The starting design was a 69-residue helical minibinder that lay against a largely helical face of its target, a YbjN domain-containing protein from a Leptospiraceae bacterium.

Target sequence: MSISMQKVQRFCRELELELTADSDGGFLFQYDSALLHIQAQQPEGSPEEFIQITCLVAHAVPASAELCAELLEHNAGLPFGAFALLNGNIILRQTLLGGEHIDIDEFRITFFAMAIAADRFDDMIVKRYGGRRAIDLIKEHGRLDFAWAL

Starting binder sequence: SDDRPPSKREERDLFKEAFDFVYAFGMAGNPELVAIAMDAMAAIGSDGVRLRRIVNALRRDPEVRRIMQ

Modelled complex:
Amino acid sequence: MSISMQKVQRFCRELELELTADSDGGFLFQYDSALLHIQAQQPEGSPEEFIQITCLVAHAVPASAELCAELLEHNAGLPFGAFALLNGNIILRQTLLGGEHIDIDEFRITFFAMAIAADRFDDMIVKRYGGRRAIDLIKEHGRLDFAWAL
Amino acid sequence: SDDRPPSKREERDLFKEAFDFVYAFGMAGNPELVAIAMDAMAAIGSDGVRLRRIVNALRRDPEVRRIMQ
Repeated sequence: MSISMQKVQRFCRELELELTADSDGGFLFQYDSALLHIQAQQPEGSPEEFIQITCLVAHAVPASAELCAELLEHNAGLPFGAFALLNGNIILRQTLLGGEHIDIDEFRITFFAMAIAADRFDDMIVKRYGGRRAIDLIKEHGRLDFAWAL
Repeated sequence: SDDRPPSKREERDLFKEAFDFVYAFGMAGNPELVAIAMDAMAAIGSDGVRLRRIVNALRRDPEVRRIMQ
């Protein structure tokens, strides 16, 4: 486990957040209807580690110009993270410097802000545009593997 | 004023409200109010009393009320 992921585990213990392991070596956290995935990456040959936080907001959503415009408008108001389309899914994503650069203050506000944003918008998006929320997939399959869903 | 720390549930509800303020103030183009609401958000998990104090102040601010209507 990387230094960045060891720090994430420590931060989550301090914040009393319960993580579960994902099959890809990352961690999962369920916040109400939203599912967050946290994974450290270090590109080959790079001295830098990065922490990528990804929320699955809506699974298998048909793309449309109206949906894309709405997501871009939301991005203007988001304090952390941005909506994106990935393989037919709507996600929120934020990348942080890891290793010695990440501290609990930056992790804490980013993590909670993204969890709130994903939970706030997932019902509205699914109602208007279709697709499934992360919590609905978990209910149907008992558990959600982030690599499977994306 | 109430100096007792909020419960974890109360703290999360206050954070959600601070988030809504940041979103609304950003969309309204008011960077000073964004900074205040962001300061409230930064208190999550470390200073719940500060989080509550800032959110309460924003709730009562006349300019905030105009933006949120």

All structures and binding outcomes here are predictions drawn from modelled interfaces, and none was measured.

The binder's first helix supplied most of the contacts. Its F15 and F19 covered a hydrophobic patch formed by target P79, F112, A113, I116 and A117, and its Y23 hydrogen-bonded to target H74. Binder K8 and D20 made salt bridges with target E16 and R120, respectively. From the second helix, binder M38 and M41 closed in around target P79, and in the following loop I44 rested against target R108 and F112.

The first step, I44->F in that binder loop, raised predicted affinity. Like isoleucine, phenylalanine made a backbone hydrogen bond to target R108 and lay against R108 and F112. A ring can offer a broad face to both side chains, but the partners were unchanged and gave no clear reason for the gain. The F44 variant became the parent sequence.

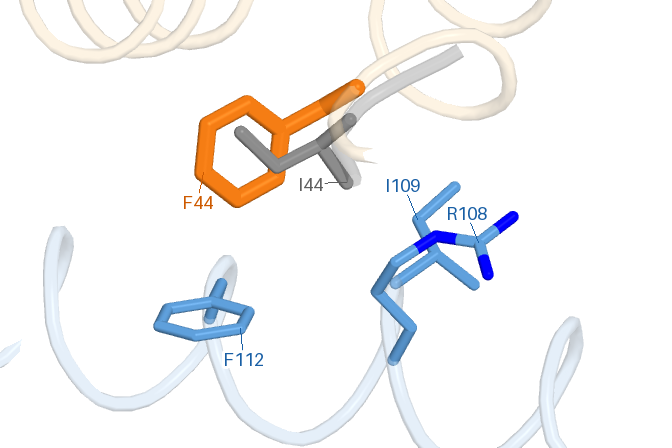
Binder I44->F beside target R108, I109 and F112, with the old side chain in gray, the new one in orange and the target's residues in blue. Dashes in these pictures mark polar contacts in a single prediction; the text goes by what most predictions agree on, which may be fewer bonds.

With F15->W in the binder's first helix, predicted affinity fell sharply. Tryptophan met the same target residues as phenylalanine, F112, A113 and I116, and binder A42 even gained a backbone hydrogen bond to target R108. The contacts did not account for the loss, although the larger indole may have fitted poorly against the target helix. F15 stayed.

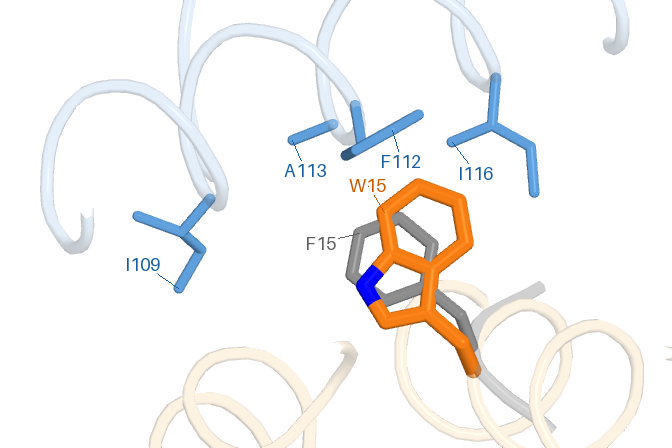
Binder F15->W with target I109, F112, A113 and I116.

Back in the binder loop, F44->S was predicted to be tolerated, with little change either way. Serine kept the backbone hydrogen bond to target R108 but gave up the packing against R108 and F112. That argued against ring packing as a simple explanation for phenylalanine's advantage over isoleucine. The parent sequence retained F44.

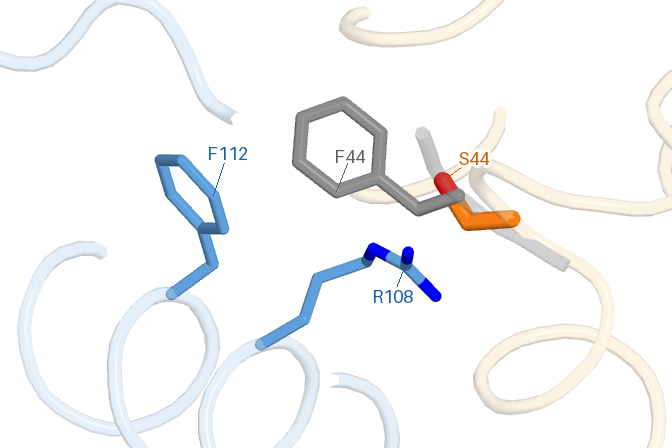
Binder F44->S next to target R108 and F112.

At the neighbouring loop position, G45->F was predicted to be damaging and was dropped. Glycine had only grazed target R108, whereas phenylalanine lay against target E14, L15 and R108. The added contact evidently did not pay, perhaps because the loop needed the backbone freedom that glycine allows.

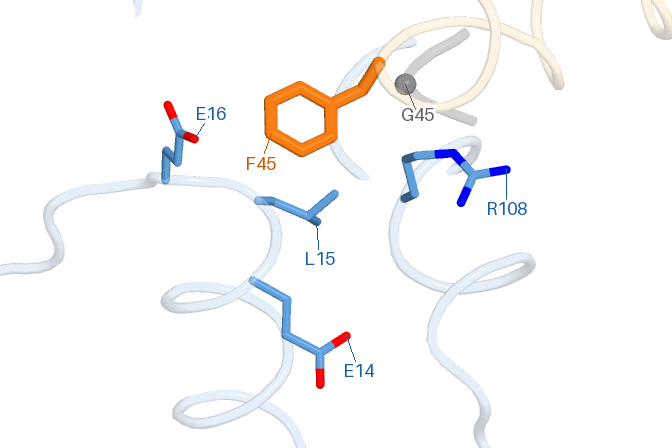
Binder G45->F with target E14, L15, E16 and R108.

The substitution K8->R, early in the binder's first helix, left predicted affinity about where it was. Both residues formed a salt bridge with target E16, suggesting that either positive side chain could serve there. K8 was kept.

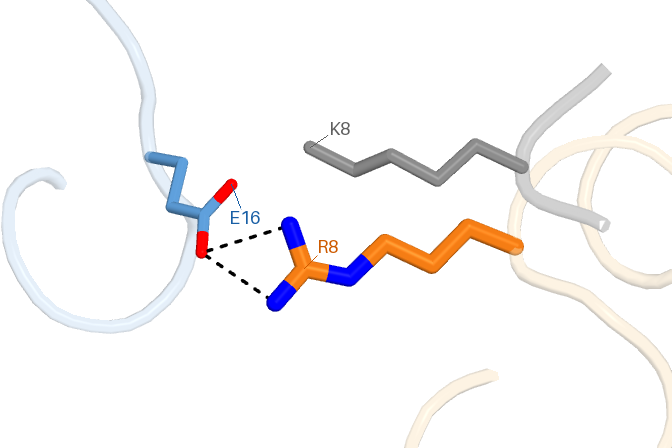
Binder K8->R alongside target E16.

At the far end of that helix, M27->R was predicted to be advantageous. Methionine had rested on target E73, A76 and G77. Arginine still lay against E73 and G77, and it added both a salt bridge with E73 and a hydrogen bond to that residue's backbone. Its long aliphatic stem probably stood in for methionine while its charged tip engaged the acidic edge of the site. R27 entered the parent sequence.

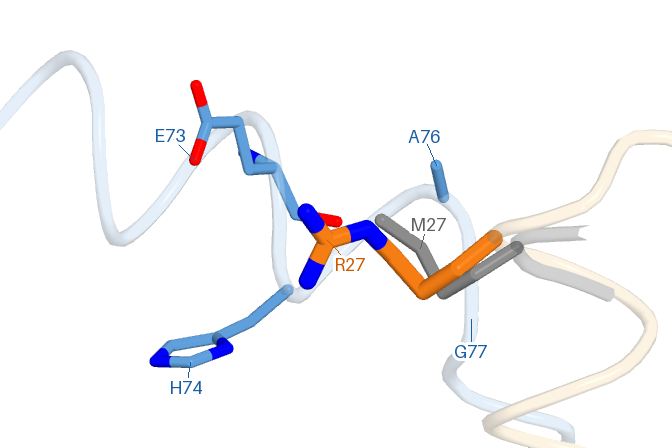
Binder M27->R with target E73, H74, A76 and G77.

Predicted affinity fell with Y23->L, one turn back along the binder helix. Tyrosine had hydrogen-bonded to target H74 and nestled against H74, G77 and F121. Leucine touched target G77, R120 and F121 but lost H74, and binder R27 also lost its packing and its salt bridge with target E73. The tyrosine, which was retained, may therefore have supported its neighbour's contacts as well as making its own.

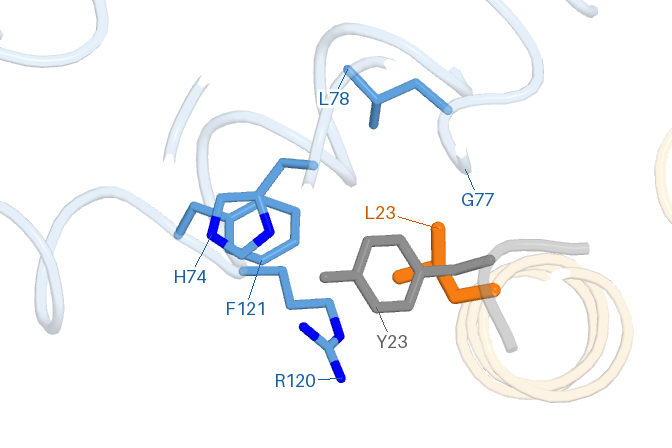
Binder Y23->L among target H74, G77, L78, R120 and F121.

In the binder's second helix, M41->D was predicted to be severely damaging. Methionine had reached target P79, I109 and A113, whereas aspartate only brushed the first two, and binder F15 lost contact with A113. New contacts from binder R27 to target A76 and from the binder A42 backbone to target R108 did not compensate. Putting a short, charged side chain against a hydrophobic surface was the likely cost, and M41 remained.

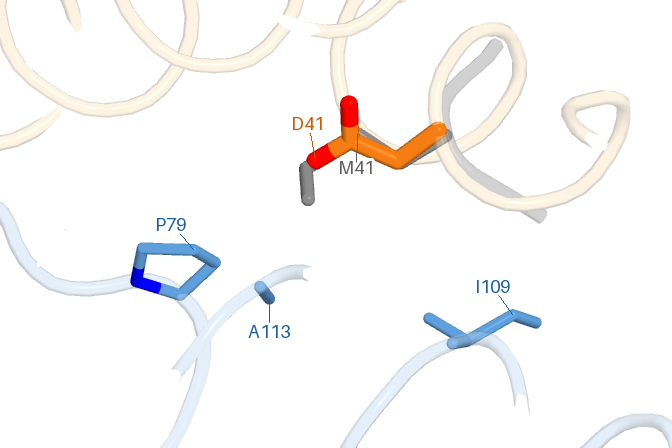
Binder M41->D facing target P79, I109 and A113.

One residue along, A42->Y made no appreciable difference to predicted affinity. Alanine had been only marginally in contact with target R108 and I109, while tyrosine settled against I109. There seemed to be room for a ring but little reward for it, so the parent sequence kept A42.

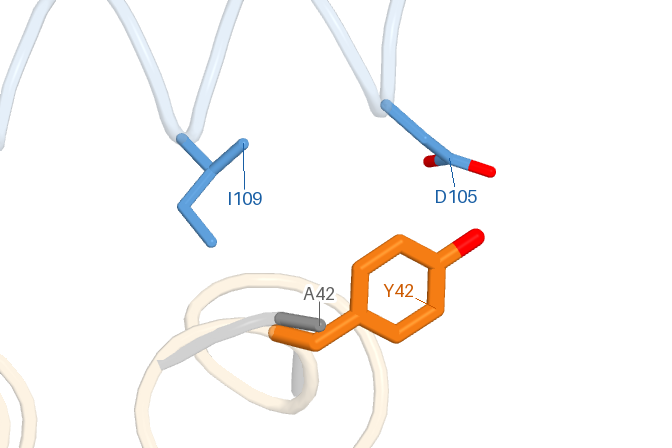
Binder A42->Y near target D105 and I109.

Predicted affinity rose with R12->M in the binder's first helix. Arginine had scarcely reached target Y31, but methionine lay against target F112. A flexible nonpolar side chain plausibly extended the hydrophobic interface where a charged one had contributed little. The gain came even though binder M41 lost its contact with target A113, and M12 was carried forward.

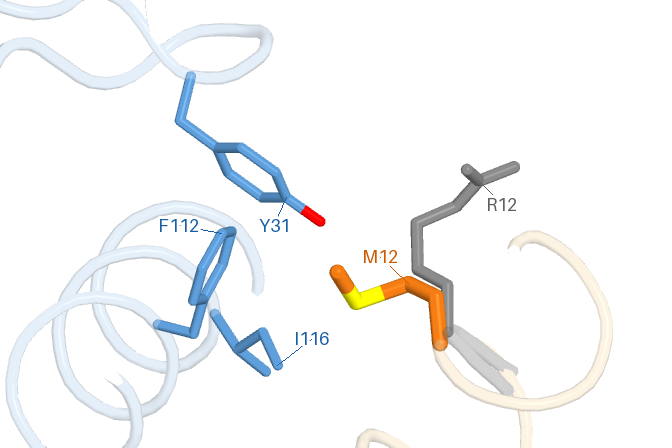
Binder R12->M with target Y31, F112 and I116.

The next step, N56->E in the binder's third helix, was predicted to be neutral. Neither asparagine nor glutamate made a persistent contact with the target, so the new charge presumably had no partner across the interface. The substitution was not adopted.

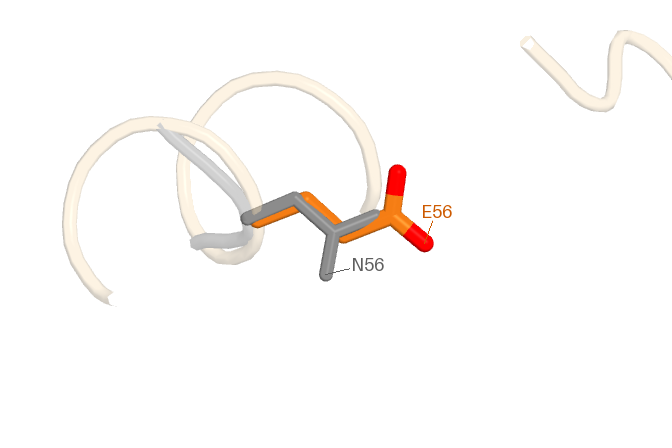
Binder N56->E, with no target residue near enough to be drawn.

The substitution F19->K, in the middle of the binder's first helix, brought a steep fall in predicted affinity. Phenylalanine had spanned target P79, A113, I116 and A117 at the centre of the hydrophobic patch. The lysine variant could not be placed reliably on the target, so its contacts were unknown. Trading that ring for a charge probably disrupted the core of the interface, and F19 stayed.

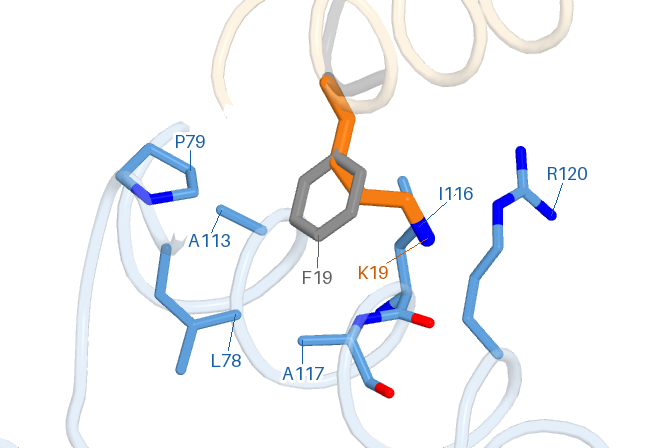
Binder F19->K, overlaid on the parent sequence's pose, with target L78, P79, A113, I116, A117 and R120.

A turn further on, V22->A was predicted to be tolerated, though without benefit. Alanine still touched target P79, as valine had. Elsewhere, binder R27 gained target A76 and binder M41 regained target A113, while binder F15 lost the contact it by then made with target I109. Valine's extra bulk appeared dispensable, but V22 remained in the parent sequence.

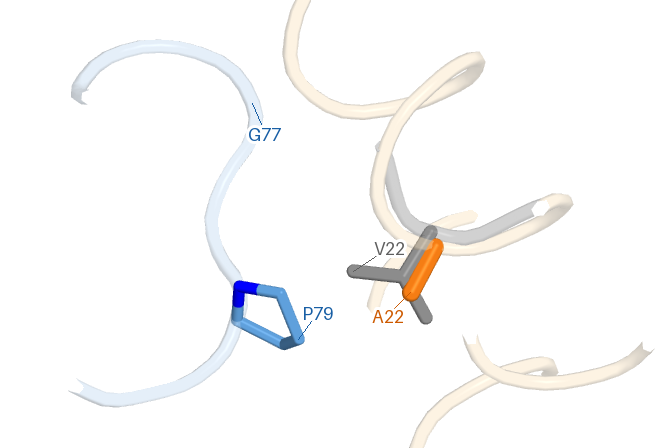
Binder V22->A beside target G77 and P79.

Predicted affinity held steady with F15->Y in the same helix. Tyrosine preserved the packing against target I109, F112 and I116 and added a hydrogen bond to the I109 backbone. It no longer touched target A113, however, and binder M41 lost I109, so gains and losses may have cancelled. The position seemed to accept a single six-membered ring far more readily than tryptophan's fused pair. F15 was retained.

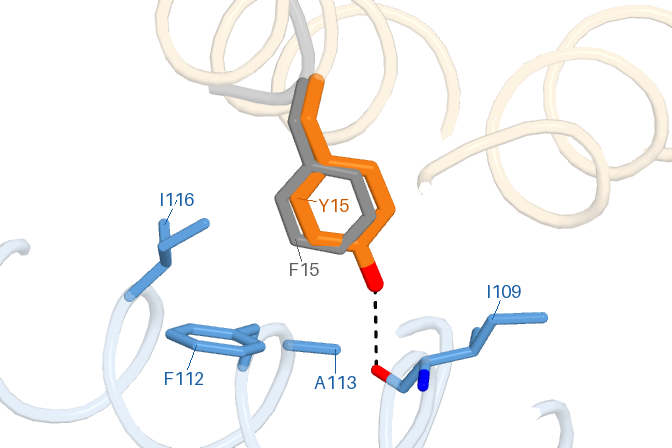
Binder F15->Y against target I109, F112, A113 and I116.

Nearby on the binder, M12->L produced no clear shift in predicted affinity. Where methionine had packed against target F112, leucine only skimmed Y31 and F112. The earlier gain at this position may thus have owed as much to replacing arginine with a nonpolar residue as to methionine's particular contact. The parent sequence kept M12.

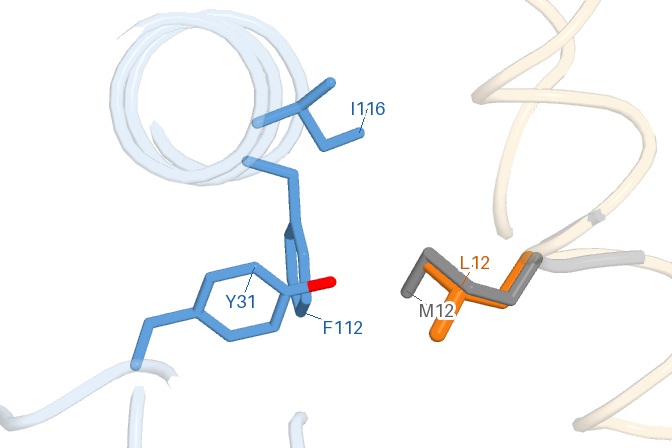
Binder M12->L near target Y31, F112 and I116.

The first-helix substitution Y23->I was predicted to be damaging. Isoleucine lay against target G77 and L78, without tyrosine's hydrogen bond to H74 or its packing against H74 and F121. Binder R27 lost its salt bridge and packing with target E73, and binder F19 lost target A113. As with leucine, a shorter aliphatic side chain apparently could not replace the reach and polar tip of Y23, which stayed.

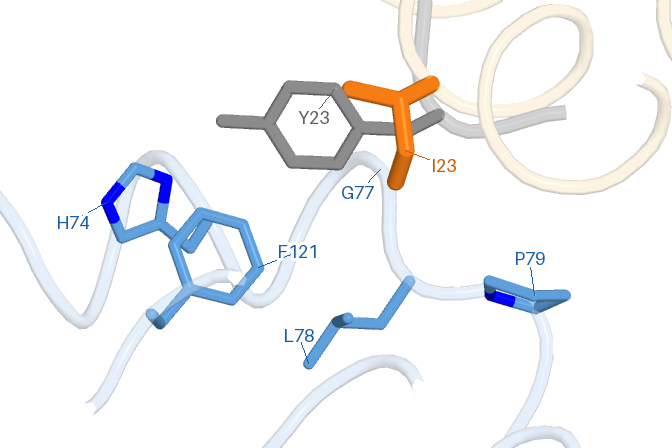
Binder Y23->I among target H74, G77, L78, P79 and F121.

With M41->W in the second helix, predicted affinity fell a long way. Tryptophan kept methionine's contacts with target P79 and I109 and added F80 and A113. Meanwhile, binder F15 lost target I109, and binder F19 lost target P79 and A113. The bulky indole seemed to win its surface by crowding out the two central phenylalanines, and it was not carried forward.

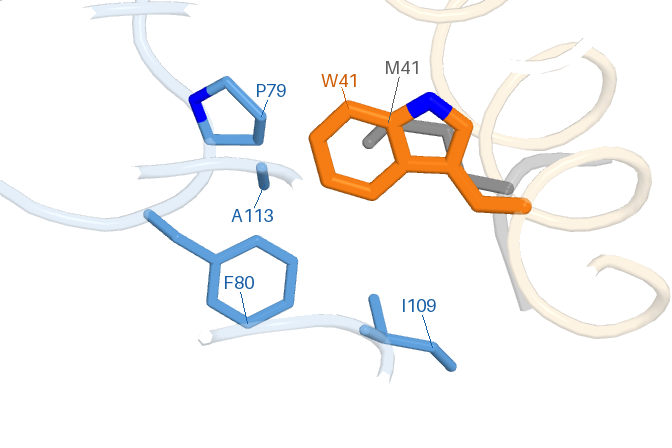
Binder M41->W with target P79, F80, I109 and A113.

In the binder's first helix, D20->V left predicted affinity essentially unchanged. Aspartate had formed a salt bridge with target R120, which valine merely grazed, and binder F19 also lost its contact with target A113. The salt bridge seemed to contribute little on balance, as is common for ion pairs exposed to water. D20 stayed in the parent sequence.

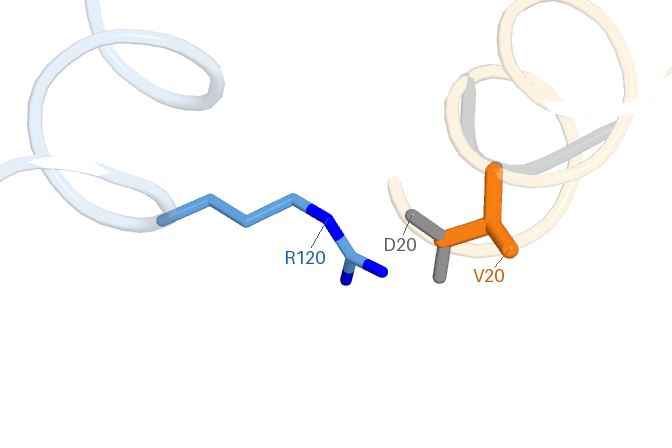
Binder D20->V beside target R120.

Back in the binder's second helix, M41->L was predicted to be tolerated, leaving things much as they were. Leucine held on to target P79, although both it and binder F15 lost target I109. Set beside aspartate and tryptophan at position 41, this suggested that moderate size and nonpolar character mattered more than the exact contacts. M41 was kept.

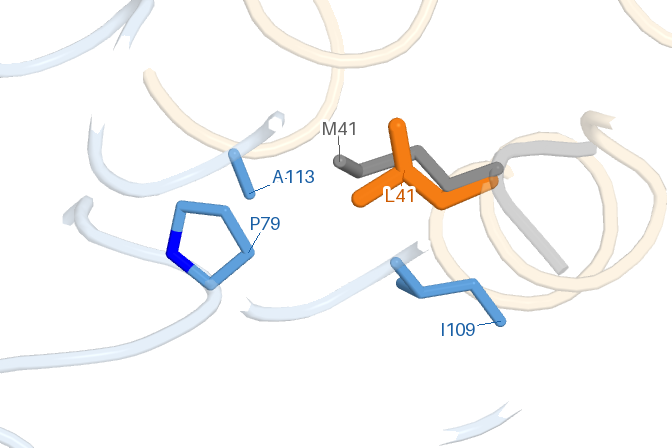
Binder M41->L facing target P79, I109 and A113.

The best design overall carried I44->F, M27->R and R12->M. Its predicted affinity was far above that of the starting design, and its interface was modelled with confidence.

Final binder sequence: SDDRPPSKREEMDLFKEAFDFVYAFGRAGNPELVAIAMDAMAAFGSDGVRLRRIVNALRRDPEVRRIMQ

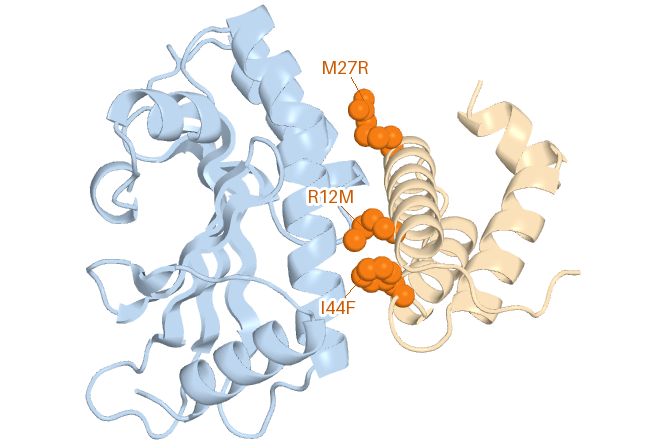
The whole final complex, with the target in pale blue, the binder in pale orange and the substituted side chains M12, R27 and F44 as orange spheres.

For this target, the predictions favored a closely fitted hydrophobic core over P79, I109, F112, A113, I116 and A117. On the binder, that meant phenylalanine at 19, phenylalanine or tyrosine at 15, and methionine or leucine at both 41 and 12. Beside the core, they favored tyrosine at 23 to meet target H74 and arginine at 27 to pair with target E73. In the binder loop, phenylalanine was preferred to isoleucine at 44, although serine did about as well. Binder positions 8, 20, 22, 42 and 56 each tolerated the one alternative tried. The changes to avoid, by these predictions, were a charge in the core (lysine at 19 or aspartate at 41), tryptophan at 15 or 41, leucine or isoleucine at 23, and a bulky ring in place of G45.